# Reading a nanobody interface on a bacterial CoA-binding domain

The surface covered here is a patch of helix and loop on a CoA-binding domain-containing protein from bacteria. It is mixed ground: small and greasy side chains lie beside aromatic ones, with positive charge on one side and an acidic loop residue at the edge. The binder is a nanobody, a single antibody domain that reaches its target mainly through three loops, CDR1 to CDR3. The structures are computed, and every statement about binding is likewise a calculated judgement, not a laboratory measurement.

Target sequence: MDIAKLLTTYKHIAIVGISEKPDRASHAVARYLIHAGYTIYPVNPTLSSVLGLECWPSLSDIPAEKRERIEIVNIFRKPQDVPPVVDEAIAIGAKTIWMQLGITNEAAAEKARKAGLDVVQNRCISVEHMHLVS

Starting nanobody sequence: EVQLQESGGGLVQAGGSLRLSCAASGSISNAFLVGWYRQAPGKQREVVAVIIASDLIYYVDSVKGRFTISRDNAKNTVYLQMNSLKPEDTAVYYCNVYDYETGKQSEWGKGTLVTVSS

The predicted pose of the binder on its target:
């Protein structure tokens, strides 16, 4: 599925590695997506809330009725930390792995593809969404 | 809404350098995406470089290692340092910002023409 189709089809996005700091990309991207009408599920083990939303330590810690809705898992983690997030995304039944700009891990990407997920690497989801609506 | 004025374009020989400037009419400190774009004749406008928030910078592959984007919030100015210029870099260059407080993109300006001769 191409990027434009992913962003028009799916509405529920987990932000793994979201920051509480307003000047960080993970925070700014989440704020953009909220304004664009997406439902956001923040994930960061050091936070209980961010942007007025509950924040969970992991994808698996999100309550079942919420995590089953998650379609895109947007990852703001160092490349070596991507594989555990991908394992969790597969386990909860997500549809897409989205590694943010500057983040790639081909082994994790292959694992996700073999499990039937779409994979985007090294792309900023807010930039791709802006391009779509412009 | 922030207004942007591009400058610094001109005619330069291949291998040369130019520094583009983008002066904003107001504060850009709340801009989460600050970028340079370019449009070559007969082509769509494309991303050249963007700063996302304070910590993430993207360059299109064709300019990686040659171009550097920067911002000076105190001067409300965005820069594009272009080194090792090639004829295929010939385009009108535009800057643009996206304000995360409002969720709005700035208007496109007239741009600044960069012509790289062989």
């Amino acid at each position: 599925m191409d990027i434009a189709k992913l962003l028009t089809t799916y509405k529920h996005i987990a932000i793994v590695g979201i920051s509480e700091k307003p000047d960080r990309a993970s925070h700014a991207v989440a704020r953009y997506l909220i304004h664009a009408g997406y439902t956001i599920y923040p994930v960061n083990p050091t936070l209980s809330s961010v942007l007025g939303l509950e924040c969970w330590p992991s994808l698996s810690d999100i309550p079942a009725e919420k995590r089953e809705r998650i379609e895109i898992v947007n990852i703001f983690r160092k490349p070596q930390d991507v594989p555990p997030v991908v394992d969790e995304a597969i386990a909860i039944g997500a549809k897409t792995i989205w590694m943010q700009l500057g983040i790639t891990n081909e082994a994790a990407a292959e694992k996700a593809r073999k499990a039937g997920l779409d994979v985007v690497q090294n792309r900023c989801i807010s930039v791709e969404h802006m391009h779509l609506v412009s | 809404e922030v207004q942007l004025q591009e400058s610094g374009g001109g005619l330069v020989q291949a291998g040369g350098s130019l520094r583009l400037s983008c002066a904003a009419s107001g504060s850009i400190s709340n801009a989460f995406l600050v970028g340079w774009y370019r449009q070559a004749p007969g082509k769509q406008r494309e991303v050249v470089a963007v700063i996302i928030a304070s910590d993430l910078i993207y360059y299109v592959d064709s300019v990686k290692g040659r171009f550097t984007i920067s911002r000076d919030n105190a001067k409300n100015t965005v820069y594009l340092q272009m080194n090792s210029l090639k004829p295929e870099d010939t385009a009108v260059y535009y800057c643009n910002v996206y304000d995360y407080e409002t969720g709005k993109q700035s208007e496109w300006g007239k741009g600044t023409l960069v012509t790289v001769s062989s």

Numbering simply counts along each chain as shown. On the target, A25, A28, V29, R31, Y32, H35, V127 and M130 are helical, while D23, R24, L101 and C124 lie in loops. In the starting binder, CDR2 covered D23, R24, A25 and L101, with I52 also reaching C124. CDR1 placed L33 on M130, and CDR3 set Y98 on Y32 and M130, and Y100 and E101 on R31. This was the first baseline.

## I52L and Y98L

In CDR2, I52 packed against the target's A25 and C124. In CDR3, Y98 lay against Y32 and M130. Both became leucine.

The complex formed by the target and the binder bearing I52L and Y98L is likely looser than with the baseline, which stayed in place. L52 moved to V127, and L98 kept Y32 but lost M130. Leucine has no aromatic ring, so it may suit aromatic Y32 less well, though the two mutations were not separated.

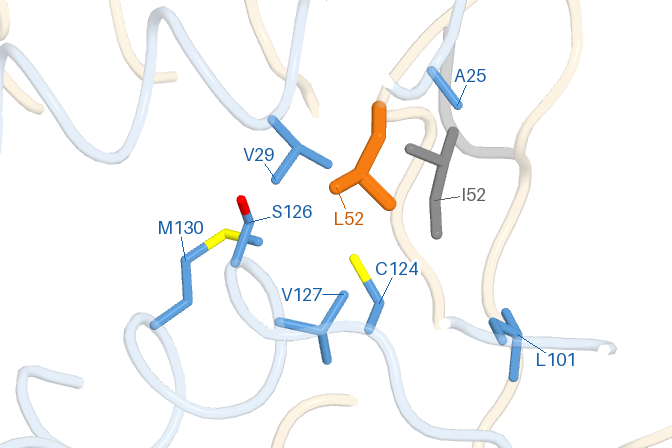
Close-up of I52L, with the old side chain in gray, the new one in orange and target residues, including A25, C124 and V127, in blue. Each close-up shows one of several predicted models, with close polar atoms joined by dashes; the discussion ignores those that don't recur across predictions.

## L33K and S54H

L33 in CDR1 rested on the target's M130. S54 in CDR2 held D23 through a backbone-to-backbone hydrogen bond, and its side chain made another to D23's backbone.

Our model suggests that L33K and S54H together strongly hinder recognition of the target; the baseline was kept. No reliable placement emerged for either new residue. Lysine's charge is a plausible poor match for greasy M130, but the pair cannot be untangled.

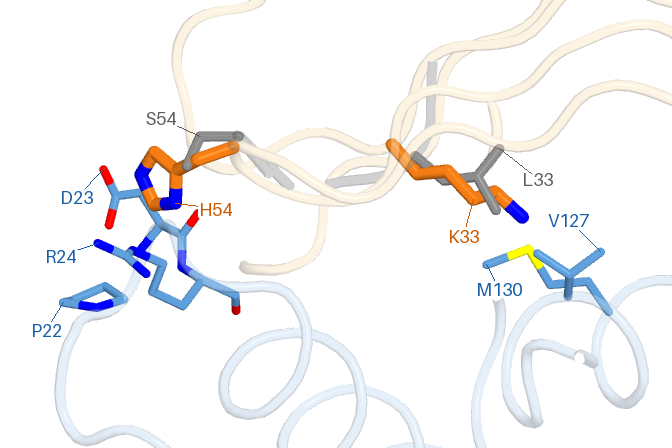
Close-up of L33K and S54H, laid onto the earlier design's pose, with D23, R24 and M130 among the target residues.

## L56F and Y100E

L56 in CDR2 sat against the target's A25 and L101, and Y100 in CDR3 lay on R31. The first became a larger aromatic residue, the second an acid.

Carrying L56F and Y100E, the binder is predicted to attach to the target far less firmly, so the baseline did not change. Neither new side chain could be positioned with confidence. Glutamate might be expected to attract R31, so simple charge does not explain the result.

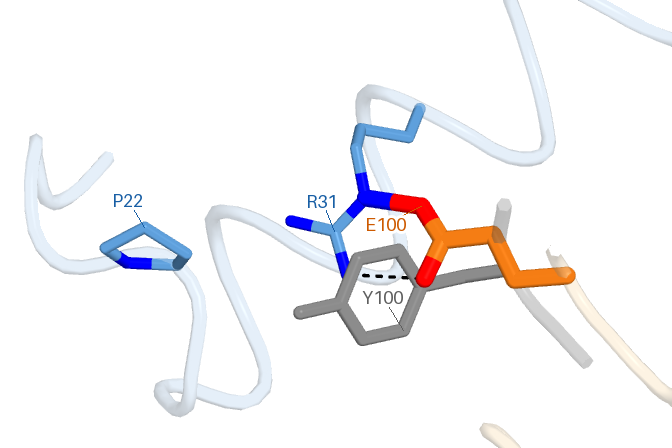
Close-up of Y100E, with the target's P22 and R31.

## A53K and Y100R

A53, a small CDR2 residue, touched the target's R24 and A25, and Y100 again lay on R31. Both mutations introduced positive charge.

The complex formed by the target and the binder bearing A53K and Y100R is likely much looser than with the baseline, which was retained. The modelled positions of K53 and R100 were too uncertain to read. Like charges facing R24 and R31 may have repelled, but neither mutation was tested alone.

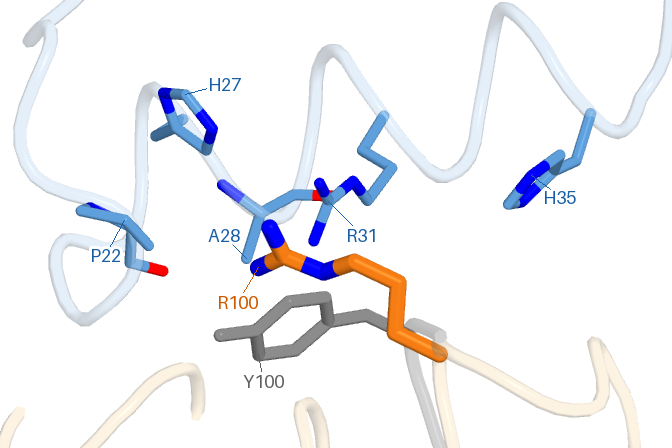
Close-up of Y100R, laid onto the earlier design's pose, with A28, R31 and H35 among the target residues.

## I57T and Q105R

I57, late in CDR2, only grazed the target's L101. Q105, late in CDR3, had no steady contact.

Our model suggests that I57T and Q105R together enhance recognition of the target, and this mutant became the baseline. T57 still only grazed L101, and R105 came lightly near M130. Elsewhere, D55 gained packing on A25 and Y100 on M130, while F32 left A28 and I52 left A25. These modest exchanges do not clearly explain the gain.

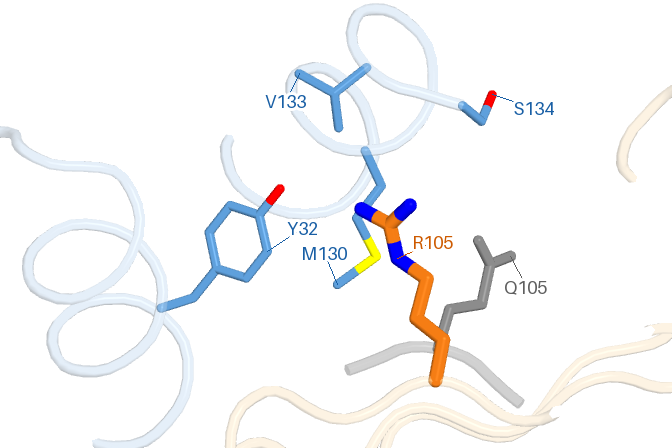
Close-up of Q105R, with the target's Y32, M130, V133 and S134.

## V50F and Y98F

V50, at the start of CDR2, made slight contact with the target's V127. Y98 packed on Y32 and M130. One mutation enlarged a greasy side chain; the other removed a hydroxyl group and kept the ring.

Carrying V50F and Y98F, the binder is predicted to attach to the target more firmly, and the pair entered the baseline. F50 packed on V127 and M130, while F98 kept Y32. Y58 also reached V127, and Y100 gained a backbone hydrogen bond to H35 while giving up one to S126. The larger apolar surface of F50 probably helped, though Y98F may have contributed too.

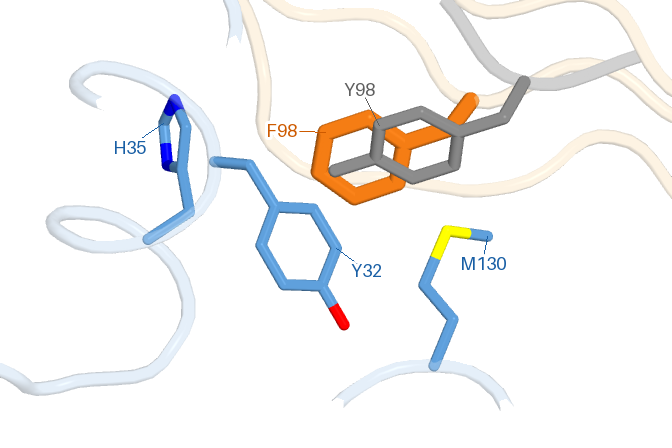
Close-up of Y98F, with the target's Y32, H35 and M130.

## S54M and Y58S

S54 still held D23 by backbone and side chain. Y58, near the end of CDR2, packed on the target's L101 and V127.

The complex formed by the target and the binder bearing S54M and Y58S is likely much looser than with the baseline, which stood. M54 kept the backbone pairing with D23 but lost the side-chain hydrogen bond. S58 kept L101 and lost V127. F32 gained contacts with A28, V29 and Y32, yet F50 left M130 and A53 left A25. Small, polar serine offers less greasy surface than tyrosine, which may be part of the cause.

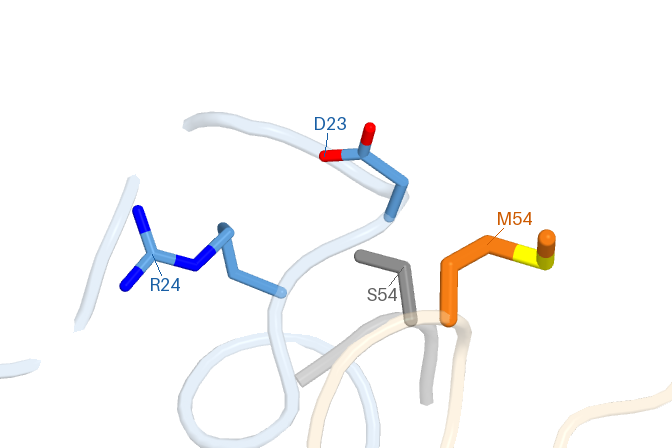
Close-up of S54M, with the target's D23 and R24.

## A53W and D55Q

A53 fitted against R24 and A25. Its neighbour D55 formed a salt bridge with the target's R24, and its side chain hydrogen-bonded to the backbone of A25.

Our model suggests that A53W and D55Q together strongly hinder recognition of the target; the baseline was unchanged. Neither replacement had a dependable position. Glutamine carries no charge to pair with R24, while tryptophan is far bulkier than alanine. Either could be to blame.

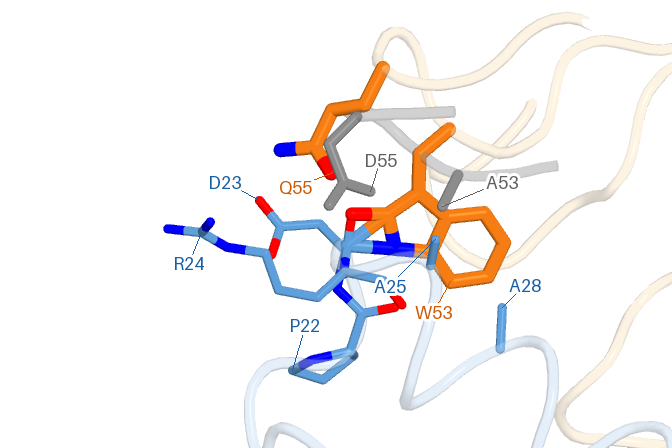
Close-up of A53W and D55Q, with D23, R24 and A25 among the target residues.

## G103N

G103, in CDR3, lightly brushed the target's H35. This mutation was made alone.

Carrying G103N, the binder is predicted to attach to the target far less firmly, so the mutation was not adopted. N103 did pack on H35 and hydrogen-bond to it. At the same time, F50 exchanged M130 for L101, Y58 lost V127, and Y100 lost its backbone bond to H35. The new polar contact probably did not repay those losses.

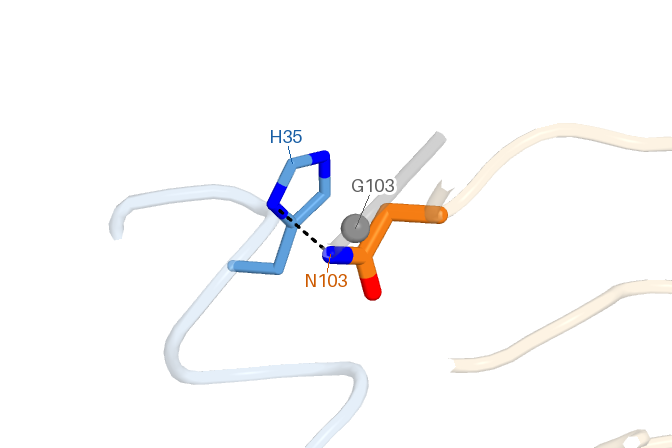
Close-up of G103N, with the target's H35.

## D55K and T102D

D55 was still paired with R24 and bonded to A25's backbone. T102, in CDR3, barely met H35. The mutations reversed one charge and added another.

The complex formed by the target and the binder bearing D55K and T102D is likely much looser than with the baseline, which remained. The new side chains had no trustworthy placement. Lysine would set positive charge against positive R24, a likely problem, though T102D may also have mattered.

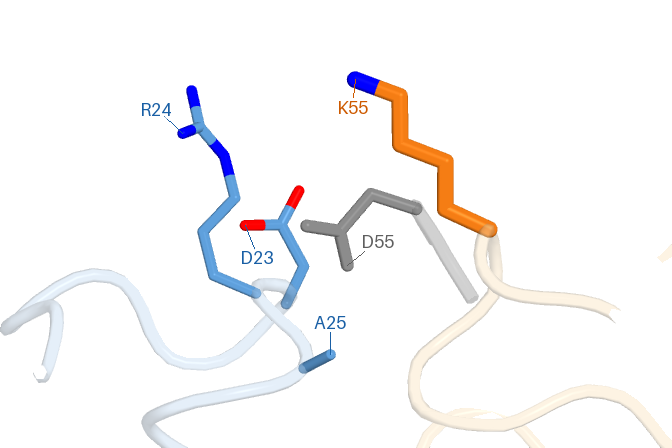
Close-up of D55K, with the target's D23, R24 and A25.

## D55Q and L56V

D55 held R24 and A25, and L56 beside it packed on A25 and L101.

Our model suggests that D55Q and L56V together strongly hinder recognition of the target, and the baseline was kept. Q55 only skimmed D23 and R24, and V56 kept L101 but lost A25. F32 gained A28, V29 and S126, while A53 lost both its contacts and F50 lost M130. The missing salt bridge and the shorter greasy side chain are both reasonable suspects.

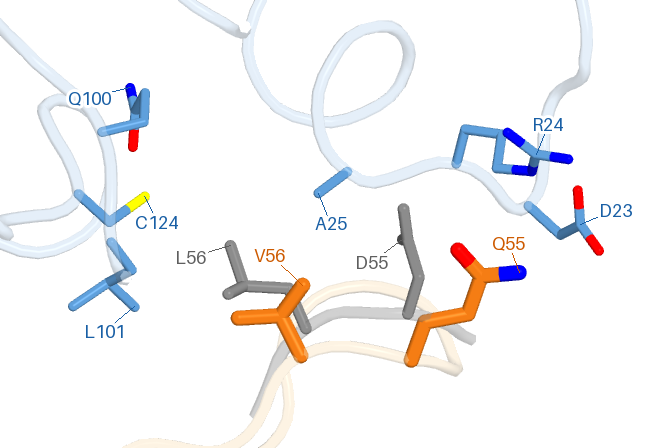
Close-up of L56V and D55Q, with R24, A25 and L101 among the target residues.

## L33V and Y100D

L33 rested on M130. Y100 now packed on the target's A28, R31 and Y32, with its backbone hydrogen-bonded to H35.

Carrying L33V and Y100D, the binder is predicted to attach to the target far less firmly; the baseline stayed. V33 kept M130. D100 formed a salt bridge with R31 and retained the H35 bond, but lost its packing on A28 and Y32. F32 gained those two and V29, while F50 left M130 and Y58 left V127. The new charge pair apparently did not make up for the lost apolar contact.

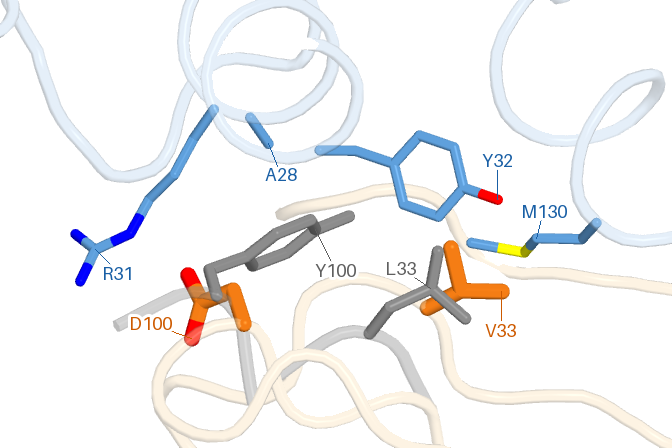
Close-up of Y100D and L33V, with the target's A28, R31, Y32 and M130.

## Y58R

Y58 packed on L101 and V127. Here it was changed alone.

The complex formed by the target and the binder bearing Y58R is likely much looser than with the baseline, which was not replaced. R58 had no settled position. A charged side chain is probably a poor partner for two greasy residues.

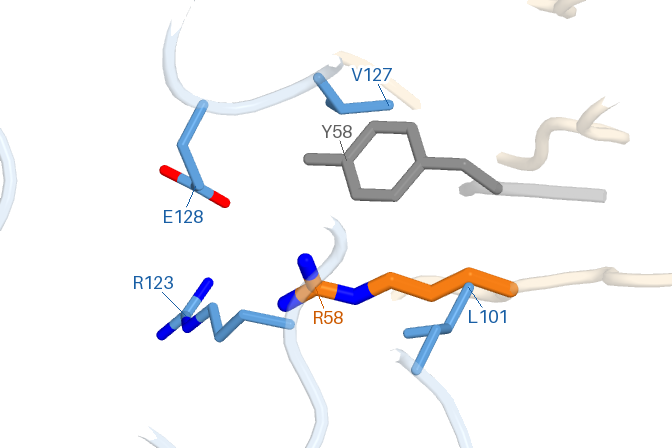
Close-up of Y58R, with the target's L101, R123, V127 and E128.

## S54I

S54 touched D23 through both its backbone and its side chain. This mutation, too, was made alone.

Our model suggests that S54I does not noticeably affect recognition of the target, and the baseline kept serine. I54 lost the side-chain hydrogen bond but preserved the backbone pairing and the packing on D23. That preserved pairing may be why the change was tolerated.

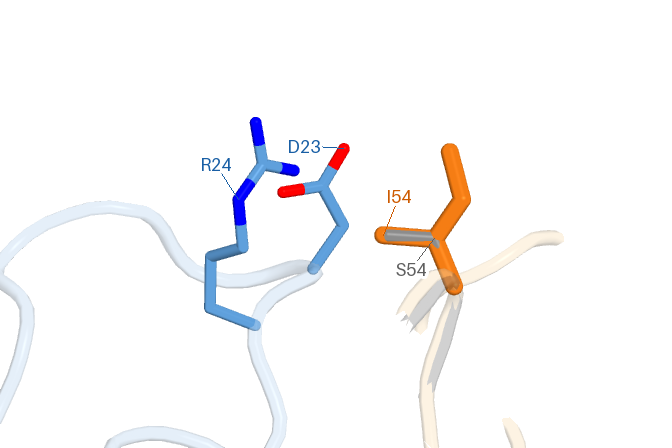
Close-up of S54I, with the target's D23 and R24.

## L56F and Y100P

L56 packed on A25 and L101. Y100 covered A28, R31 and Y32, with its backbone bonded to H35.

Carrying L56F and Y100P, the binder is predicted to attach to the target less firmly, and the baseline held. F56 kept both of its partners. P100 kept A28, R31 and the H35 bond but lost Y32, a possible cause. Small gains by L33, V47 and I52 did not compensate.

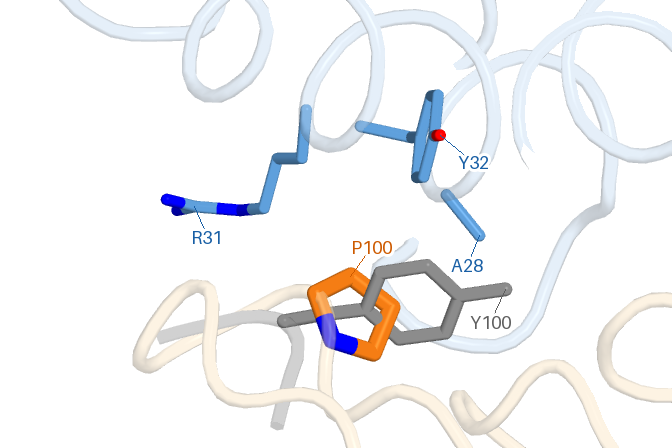
Close-up of Y100P, with the target's A28, R31 and Y32.

## Y100L

The same tyrosine, with the same contacts, was replaced alone by leucine, which is greasy but has neither ring nor hydroxyl.

The complex formed by the target and the binder bearing Y100L is likely tighter than with the baseline, so this mutant took its place. L100 kept A28, R31 and Y32, and its backbone bonded to both R31 and H35. Y37, V47 and F98 gained contact with S134, V127 and H35, while F50 lost V127. An apolar side chain that keeps all three packing partners seems to suit this spot.

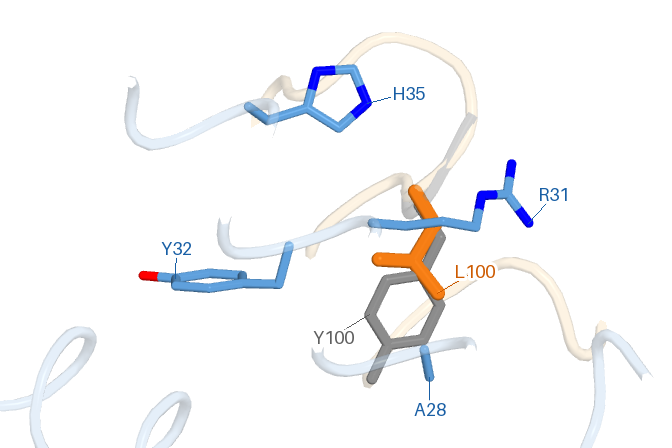
Close-up of Y100L, with the target's A28, R31, Y32 and H35.

## Y58S and L100R

Y58 packed on L101 and V127, and the new L100 on A28, R31 and Y32.

Our model suggests that Y58S and L100R together strongly hinder recognition of the target, leaving the baseline as it was. Neither residue could be placed confidently. Positive charge beside R31 and the loss of greasy surface at 58 may both have hurt.

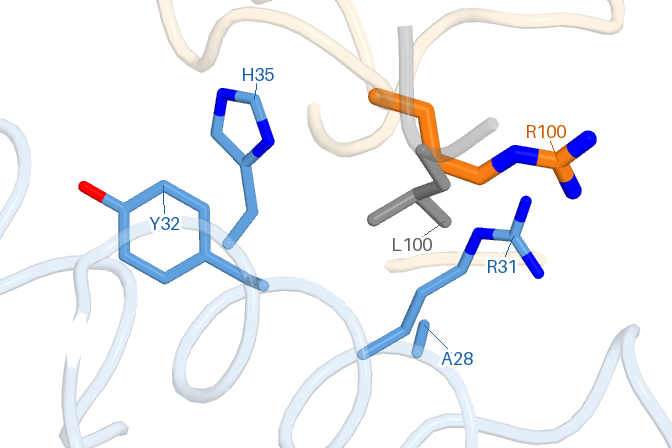
Close-up of L100R, with the target's A28, R31, Y32 and H35.

## The final design

The best design was therefore the Y100L mutant, which also carried V50F, I57T, Y98F and Q105R. It is predicted to bind far better than the starting nanobody.

Final nanobody sequence: EVQLQESGGGLVQAGGSLRLSCAASGSISNAFLVGWYRQAPGKQREVVAFIIASDLTYYVDSVKGRFTISRDNAKNTVYLQMNSLKPEDTAVYYCNVFDLETGKRSEWGKGTLVTVSS

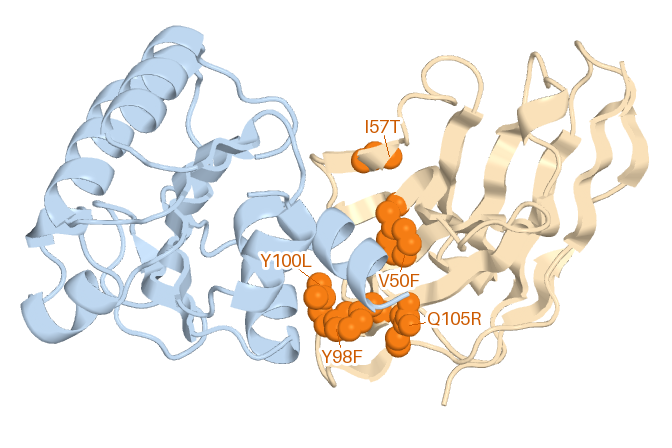
The whole final complex, with the target in pale blue, the binder in pale orange and the side chains that differ from the start as orange spheres.

## What this target wants from a binder

The predictions favor a greasy centre with a charged anchor at its edge. Position 100 is best served by an apolar side chain that covers A28, R31 and Y32: leucine did well alone, while every mutant with a charge there fared far worse, always alongside a second mutation. Position 58 wants tyrosine against L101 and V127; arginine alone was strongly disfavored, and serine failed in company. Phenylalanine at 50 and 98 arrived as a pair, so the credit is shared.

At the edge, D55 appears valuable for its salt bridge with R24. Each replacement did far worse, but never alone. Small A53 and greasy L33 and L56 also look worth keeping, with the same caution. Position 54 is more forgiving, provided its backbone still pairs with D23. G103 is best left as glycine.

Above all, avoid judging a mutation by one new contact. N103 and D100 each gained a polar partner, yet the predicted binding fell as packing was lost elsewhere.